# Designing a minibinder against SicA

The target was the chaperone protein SicA from Chlamydiota bacterium.

Target sequence: MDRLKDLIAKLSRGEGPKDLESYLEDFVPNTLLKSNTLQEAYGVSRKEMSELYKKAYDYYQENRYDQSIVLFRFLVMLNPFVTKYWMGLGSSQQLLKQYEKALHSYAIWALLDGKNPAPHFQASECYAALANRVEGNKALKEALERTTNKPVYKQLREEVERCLQQQS

Starting binder: MAKKLSEKEKKEYIERAEKSDDPKEILSIAIILALMPGGLSPPSMMSLVPELLRRRKRRKRRRRKR

The two are predicted to dock like this:
């Protein structure tokens, strides 16, 4: 317990290991299958999560996407039900041209936020970069559907329509 | 060392999600399959998981009818 909180504090200051996956990968399935998160199991406070998120976001704003990925991936492993962690992870992965990894992140974002057209549009950009027209068109149609009769998404809807026309 | 899901483990997770009435359990399994190497592809997750959530809602409605 204290080791995890010490690690979180170090990472929030930009001090910590660059490879965290082996540290957490044995705990995530067991914790989630018991309807629990690592955040809950280890008593990680909202403030501690917020400080870690701020550092991940700072790396992202500094175009240090390799570092932001490390922290966003740690955040989703601590609590995978927070949509902005998946958005940040996917955006960082996409900017590093890790399109297949970004697609996994955007898929979870879409499942957690089912009415939002944004993850579907971002997925279409990744599929376009991978030259996968079939899945790209499916993603554009899913985004289009979620913009219907919603004035707040008018600009996104117009962009999606342009992308669908260009596929022809 | 990073672990890769075996085909047996992947099948067991999918079967568990198919039988679940709990939307959080279904989403938890989807997340595991997204995080672990050897899990489901994004198109497969976007095809399967929404359907499982819809089937759960239909089962819940049937339990409420007299």
């Amino acid at each position: 317990m204290d080791r995890l909180k010490d690690l979180i504090a170090k990472l929030s200051r930009g001090e910590g290991p660059k490879d965290l996956e082996s540290y957490l990968e044995d705990f995530v399935p067991n914790t989630l299958l018991k309807s629990n998160t690592l955040q809950e199991a280890y008593g990680v406070s909202r403030k501690e999560m917020s400080e870690l998120y701020k550092k991940a976001y700072d790396y992202y704003q500094e175009n240090r996407y390799d570092q932001s990925i490390v922290l966003f991936r740690f955040l989703v492993m601590l609590n995978p039900f927070v949509t902005k962690y998946w958005m940040g992870l996917g955006s960082s992965q996409q900017l590093l041209k890790q399109y297949e990894k970004a697609l996994h992140s955007y898929a979870i974002w879409a499942l957690l936020d089912g009415k939002n057209p944004a993850p579907h549009f971002q997925a279409s950009e990744c599929y376009a970069a991978l030259a996968n027209r079939v899945e790209g068109n499916k993603a554009l149609k899913e985004a289009l559907e979620r913009t219907t009769n919603k004035p707040v998404y008018k600009q996104l809807r117009e962009e999606v329509e342009r992308c669908l026309q260009q596929q022809s | 060392m990073a672990k890769k899901l075996s085909e047996k483990e992947k099948k067991e997770y999918i079967e568990r999600a198919e039988k679940s009435d709990d939307p959080k359990e279904i989403l938890s399994i989807a997340i595991i399959l997204a995080l672990m190497p050897g899990g489901l592809s994004p198109p497969s997750m976007m095809s399967l998981v929404p359907e499982l959530l819809r089937r759960r809602k239909r089962r819940k409605r049937r339990r409420r009818k007299r």

Every structure and binding outcome here came from computation, and none was measured.

1. The first mutant changed the binder's L to F at position 40 and M to V at position 46. Its predicted engagement with the target faded sharply. Loop residue L40 had made a backbone hydrogen bond to target H104, while M46, in helix 3, had rested on target A107, A110 and L111. The mutant could not be placed reliably, and neither mutation could be blamed alone.

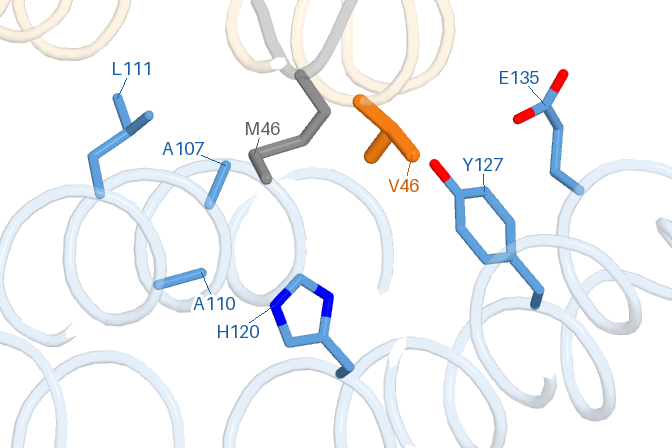
M to V at position 46 near target A107, A110 and L111, with the old side chain gray, the new one orange and target residues blue. Each close-up shows one of several predicted models, with close polar atoms joined by dashes; some don't hold up in repeat predictions, and the text doesn't count them.

2. A to W at position 30, in helix 2, was predicted to impair binding. The alanine had only grazed target I108 and L111, whereas tryptophan leaned on L111. Other contacts appeared, but binder P43 left target E135, suggesting that the bulky ring shifted the fit.

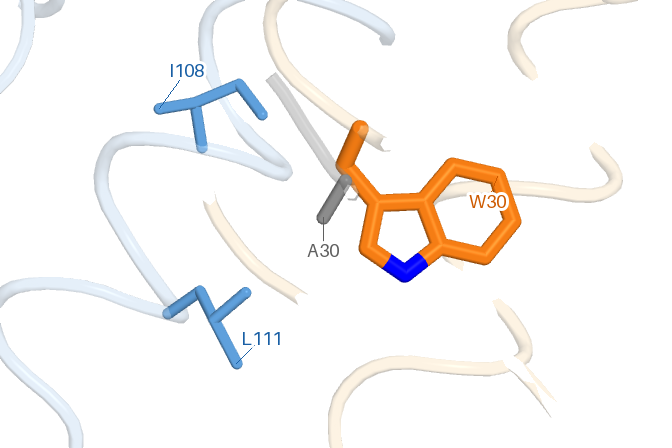
A to W at position 30 beside target I108 and L111.

3. With K to R at position 3 and K to M at position 24, the binder was predicted to hold the target much more weakly. Loop residue K3 had no consistent partner, while K24, in helix 2, had lain against target F81. No trustworthy complex emerged to explain the loss.

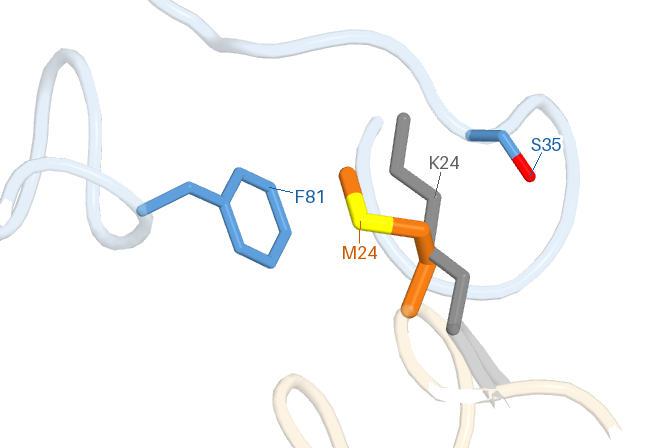
K to M at position 24 near target S35 and F81.

4. M to F at position 46 matched the incumbent, the best design so far, in predicted binding. The ring kept target A107 but traded A110 and L111 for Y106, H120 and A123, apparently an even exchange of packing surfaces. The incumbent stayed.

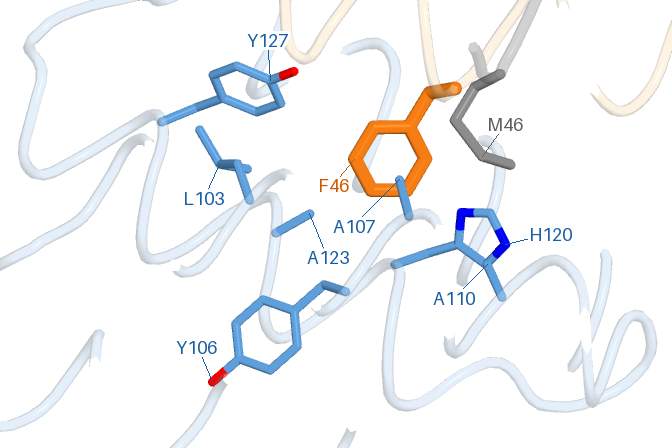
M to F at position 46 among target Y106, A107, H120 and A123.

5. With K to V at position 24 and I to A at position 32, modelled recognition of the target was far poorer. Both mutations shortened helix 2 side chains, which had covered target F81 and target L32 and L33, respectively. Lost hydrophobic contact was a plausible cause, although the mutant's position was too uncertain to check.

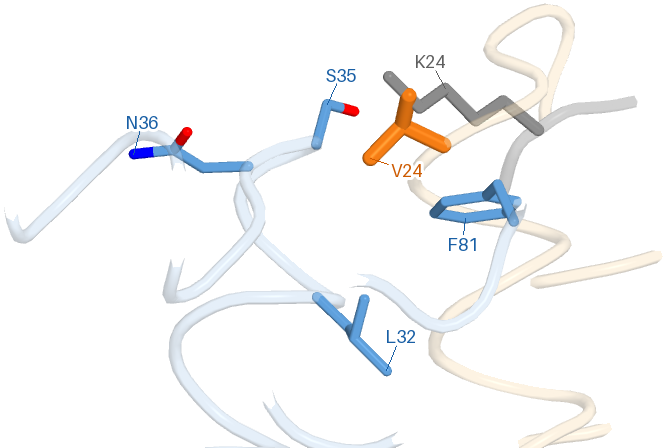
K to V at position 24, laid onto the earlier design's pose, near target L32, S35 and F81.

6. K to M at position 24, this time alone, weakened the predicted engagement. Methionine lay against target F81 just as lysine had, so the contacts did not explain the decline. Lysine's charged tip may have offered something that a purely nonpolar chain could not.

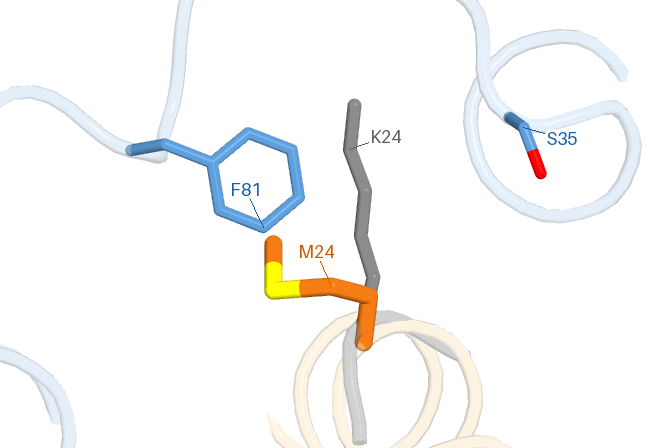
K to M at position 24 beside target S35 and F81.

7. L to F at position 35 with M to R at position 45 was expected to impair binding severely. L35, in helix 2, had brushed target V28 and W86, and M45, in helix 3, had skimmed target H104, A107 and I108. Adding bulk and charge beside these largely nonpolar surfaces may have been costly, but the model gave no dependable arrangement.

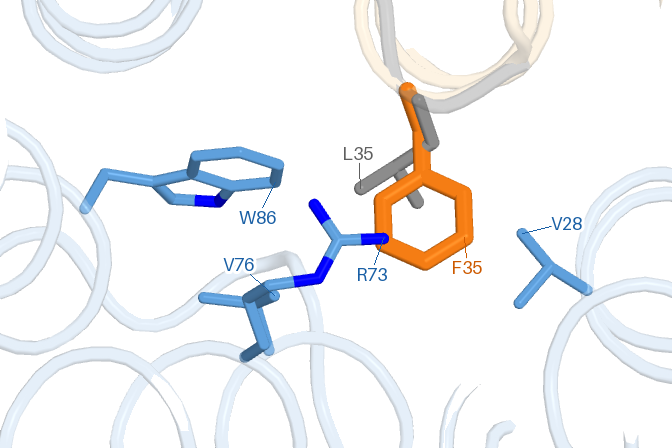
L to F at position 35 near target V28 and W86.

8. The mutant with L to I at position 35 bound more weakly in the prediction. Both isomers made only glancing contact with target V28 and W86, leaving the result unexplained. Isoleucine branches nearer the backbone and may have suited this part of the helix less well.

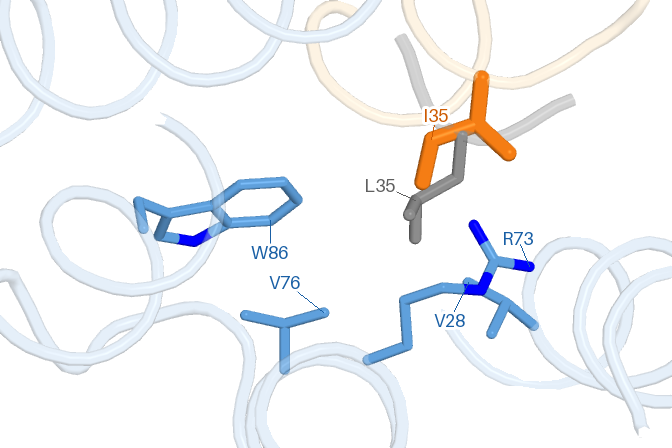
L to I at position 35 near target V28 and W86.

9. M to I at position 45 outperformed the incumbent in predicted binding and was carried forward. The side chain still touched the target only lightly, at H104, A107 and now L111 in place of I108. Elsewhere, binder M1 gained a backbone hydrogen bond to target E25, and binder K24 bonded to the backbone of target S35. The compact, branched residue may have helped indirectly, by letting the binder settle differently.

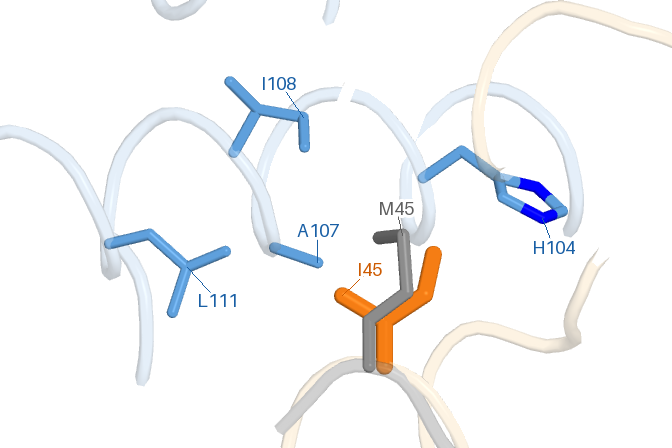
M to I at position 45 beside target H104, A107, I108 and L111.

10. When M to F at position 46 was made on the new incumbent, predicted recognition was far poorer. The ring again left target L111 and reached Y106, H120 and A123. Despite some gains elsewhere, binder I31 lost target W86 and binder P50 lost target L111. A mutation that had been neutral beside M45 thus appeared costly beside I45.

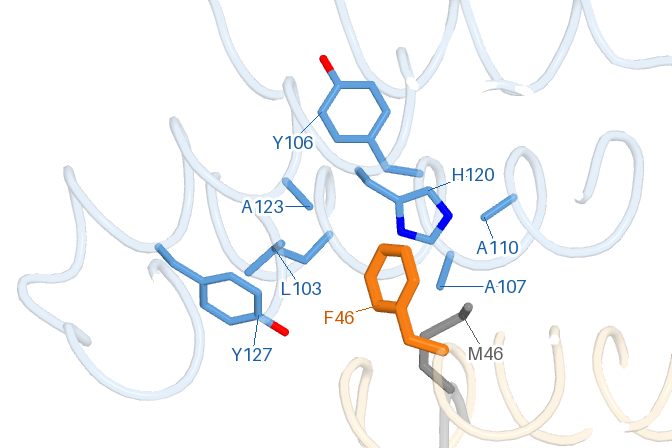
M to F at position 46 among target Y106, A107, A110, H120 and A123.

11. With P to T at position 42 and P to Y at position 43, modelled engagement fell steeply. Threonine kept target L103 and replaced packing against H104 with a hydrogen bond to its backbone, while tyrosine kept target E135. However, binder I31 lost target L32 and binder M46 lost target A110. Removing both rigid prolines may have loosened the start of helix 3.

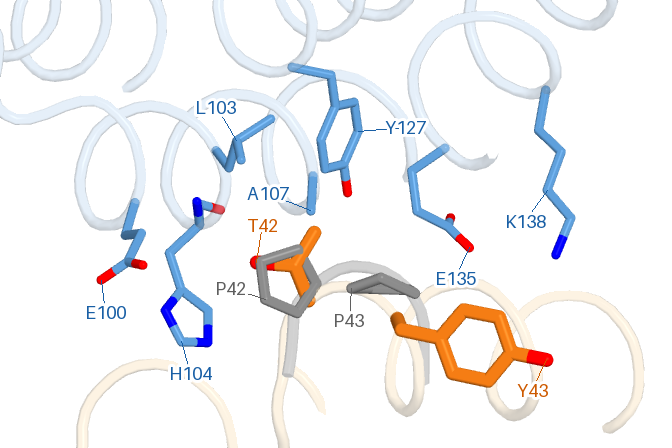
P to T at position 42 and P to Y at position 43 near target L103, H104 and E135.

12. L to F at position 35 with M to F at position 46 did great harm to predicted binding. F35 rested on target W86, as the incumbent's leucine did, while F46 moved from target A110 and L111 toward L103, Y106, H120 and A123. The hydrogen bonds from binder M1 and K24 disappeared. Since F46 alone had already fared badly in this background, the effect of F35 remained unclear.

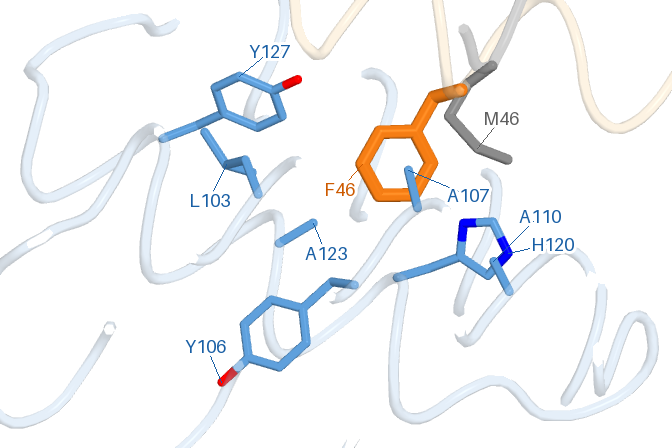
M to F at position 46 among target L103, Y106, A107, H120 and A123.

13. Overall, A to Y at position 2 with I to V at position 32 gave a weaker predicted binder. In the opening loop, tyrosine spread over target L24, E25 and V28, where alanine had scarcely reached E25. The shorter valine kept target L32 and L33 but lost P29. Binder S28 also left target L32, and M1 lost its hydrogen bond. These losses may have outweighed the new packing.

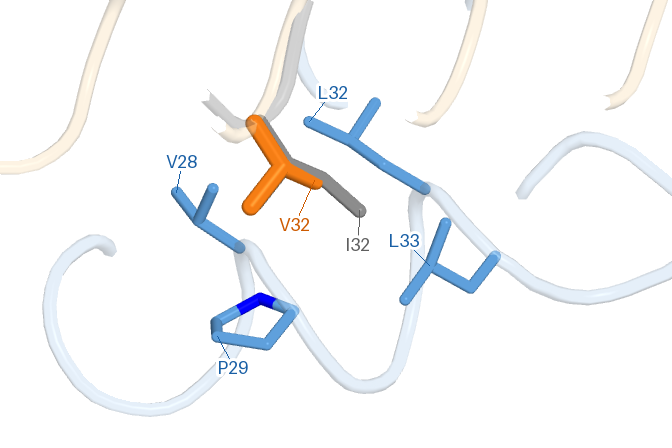
I to V at position 32 beside target P29, L32 and L33.

14. M to L at position 1 with I to M at position 45 left the incumbent the better predicted binder. Leucine lacked M1's backbone hydrogen bond to target E25, while the restored methionine settled against target I108. The decline was consistent with a preference for isoleucine at 45, although the two effects could not be separated.

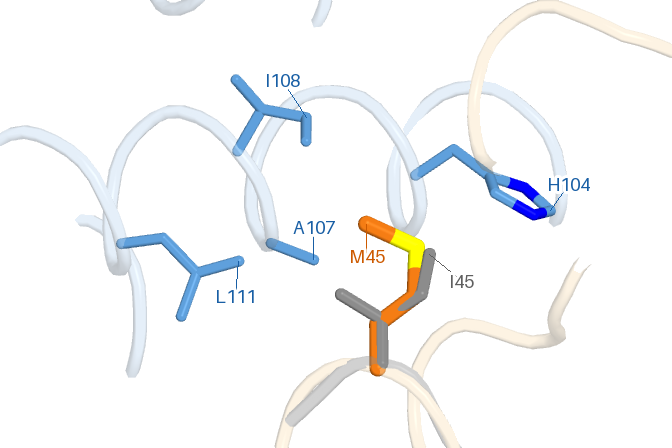
I to M at position 45 beside target H104, A107, I108 and L111.

15. With I to L at position 31, computed recognition was much poorer. This helix 2 isoleucine had nestled among target L32, P80, F81, W86 and I108. Leucine lost W86 and I108, and binder K24 lost both target S35 and F81. Since the two isomers are similarly hydrophobic, the pocket seemed to select for shape.

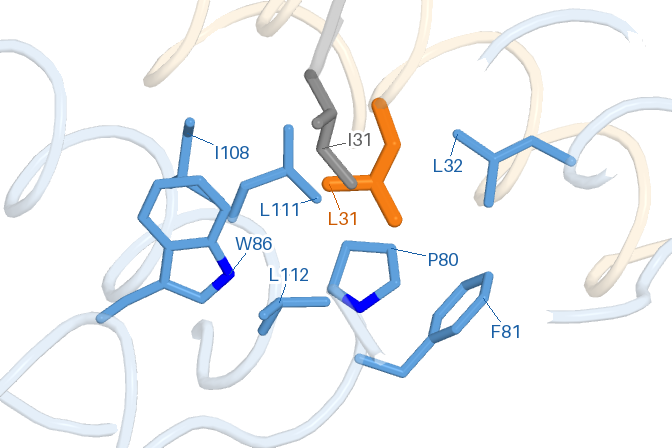
I to L at position 31 among target L32, P80, F81, W86 and I108.

16. With A to V at position 2, predicted engagement remained steady. Valine packed against target E25 more closely than alanine had, but binder M1 lost its hydrogen bond to that same residue. Gain and loss may have cancelled, and the incumbent stayed.

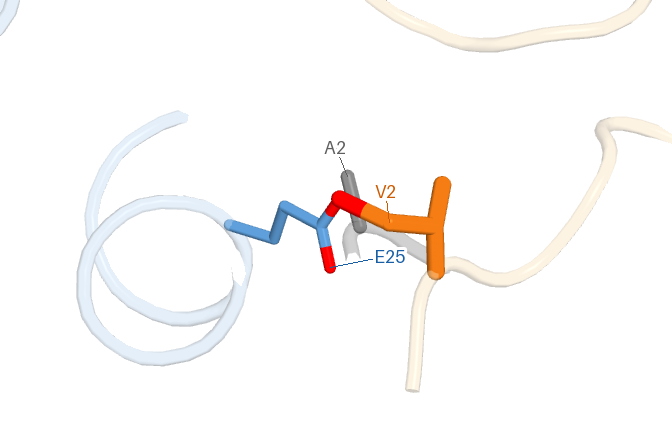
A to V at position 2 beside target E25.

17. M to F at position 46 with P to N at position 50 was predicted to improve binding, and this mutant became the incumbent. F46 lay among target L103, Y106, A107, H120 and A123. In helix 3, N50 gave up proline's packing on target L111 for a hydrogen bond to target R146, and binder L27 gained target F81 and L112. Comparison with mutant 10 showed that N50 helped when F46 was present, perhaps because its polar anchor and freer backbone accommodated the ring. N50 was not tested alone.

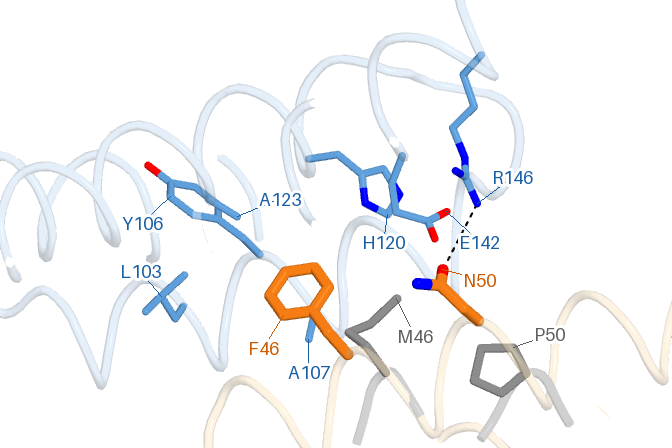
M to F at position 46 and P to N at position 50 near target Y106, H120, A123 and R146.

18. S to M at position 28 with M to L at position 36 left predicted binding about the same, so the incumbent stayed. In helix 2, serine had touched target L32 and L33 and hydrogen-bonded to the L32 backbone, whereas methionine packed against L32 and F81. Loop residue 36 lost target P29. The new nonpolar contact may have offset these losses.

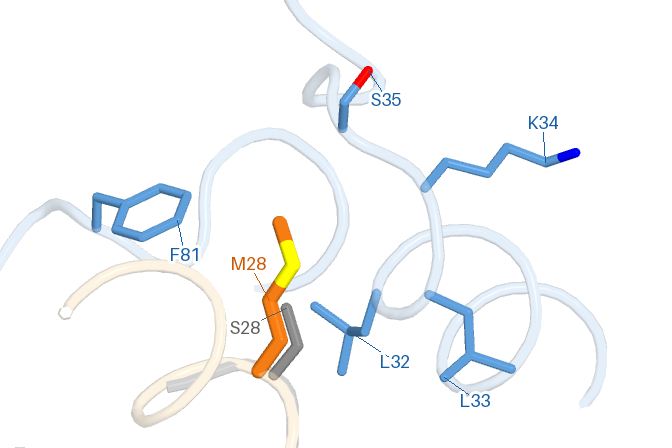
S to M at position 28 beside target L32, L33 and F81.

The best design was mutant 17, which carried M to I at position 45, M to F at position 46 and P to N at position 50. It was predicted to bind far better than the starting design, with a confidently modelled interface.

Final binder: MAKKLSEKEKKEYIERAEKSDDPKEILSIAIILALMPGGLSPPSIFSLVNELLRRRKRRKRRRRKR

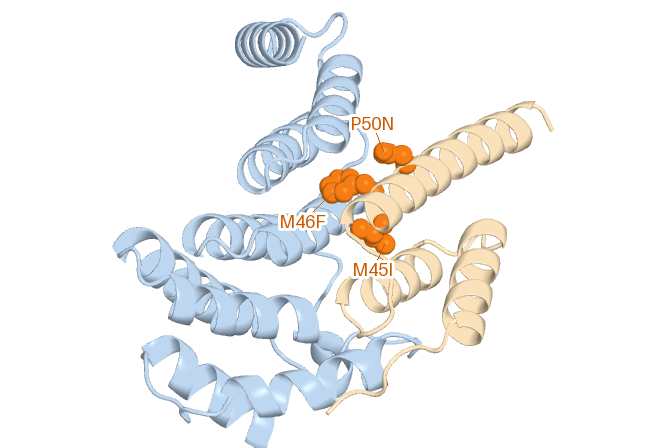
The final complex, with the target pale blue, the binder pale orange and side chains that differ from the start as orange spheres.

The predictions favored a mostly hydrophobic interface carried by binder helices 2 and 3. On helix 2, they favored isoleucine at 31 against target L32, W86 and I108, leucine at 35 beside target W86, and lysine at 24 over target F81. Isoleucine at 32 covered target L32 and L33, though it was only ever changed alongside another residue. On helix 3, they favored the prolines at 42 and 43, isoleucine at 45 near target H104 and A107, and phenylalanine at 46 against target Y106, H120 and A123, provided it came with asparagine at 50 reaching target R146.

The predictions argued against tryptophan at 30, swapping leucine and isoleucine at 31 or 35, methionine at 24, replacing both prolines together, and adding F46 to I45 while keeping P50. Extra packing from the opening loop brought no predicted gain.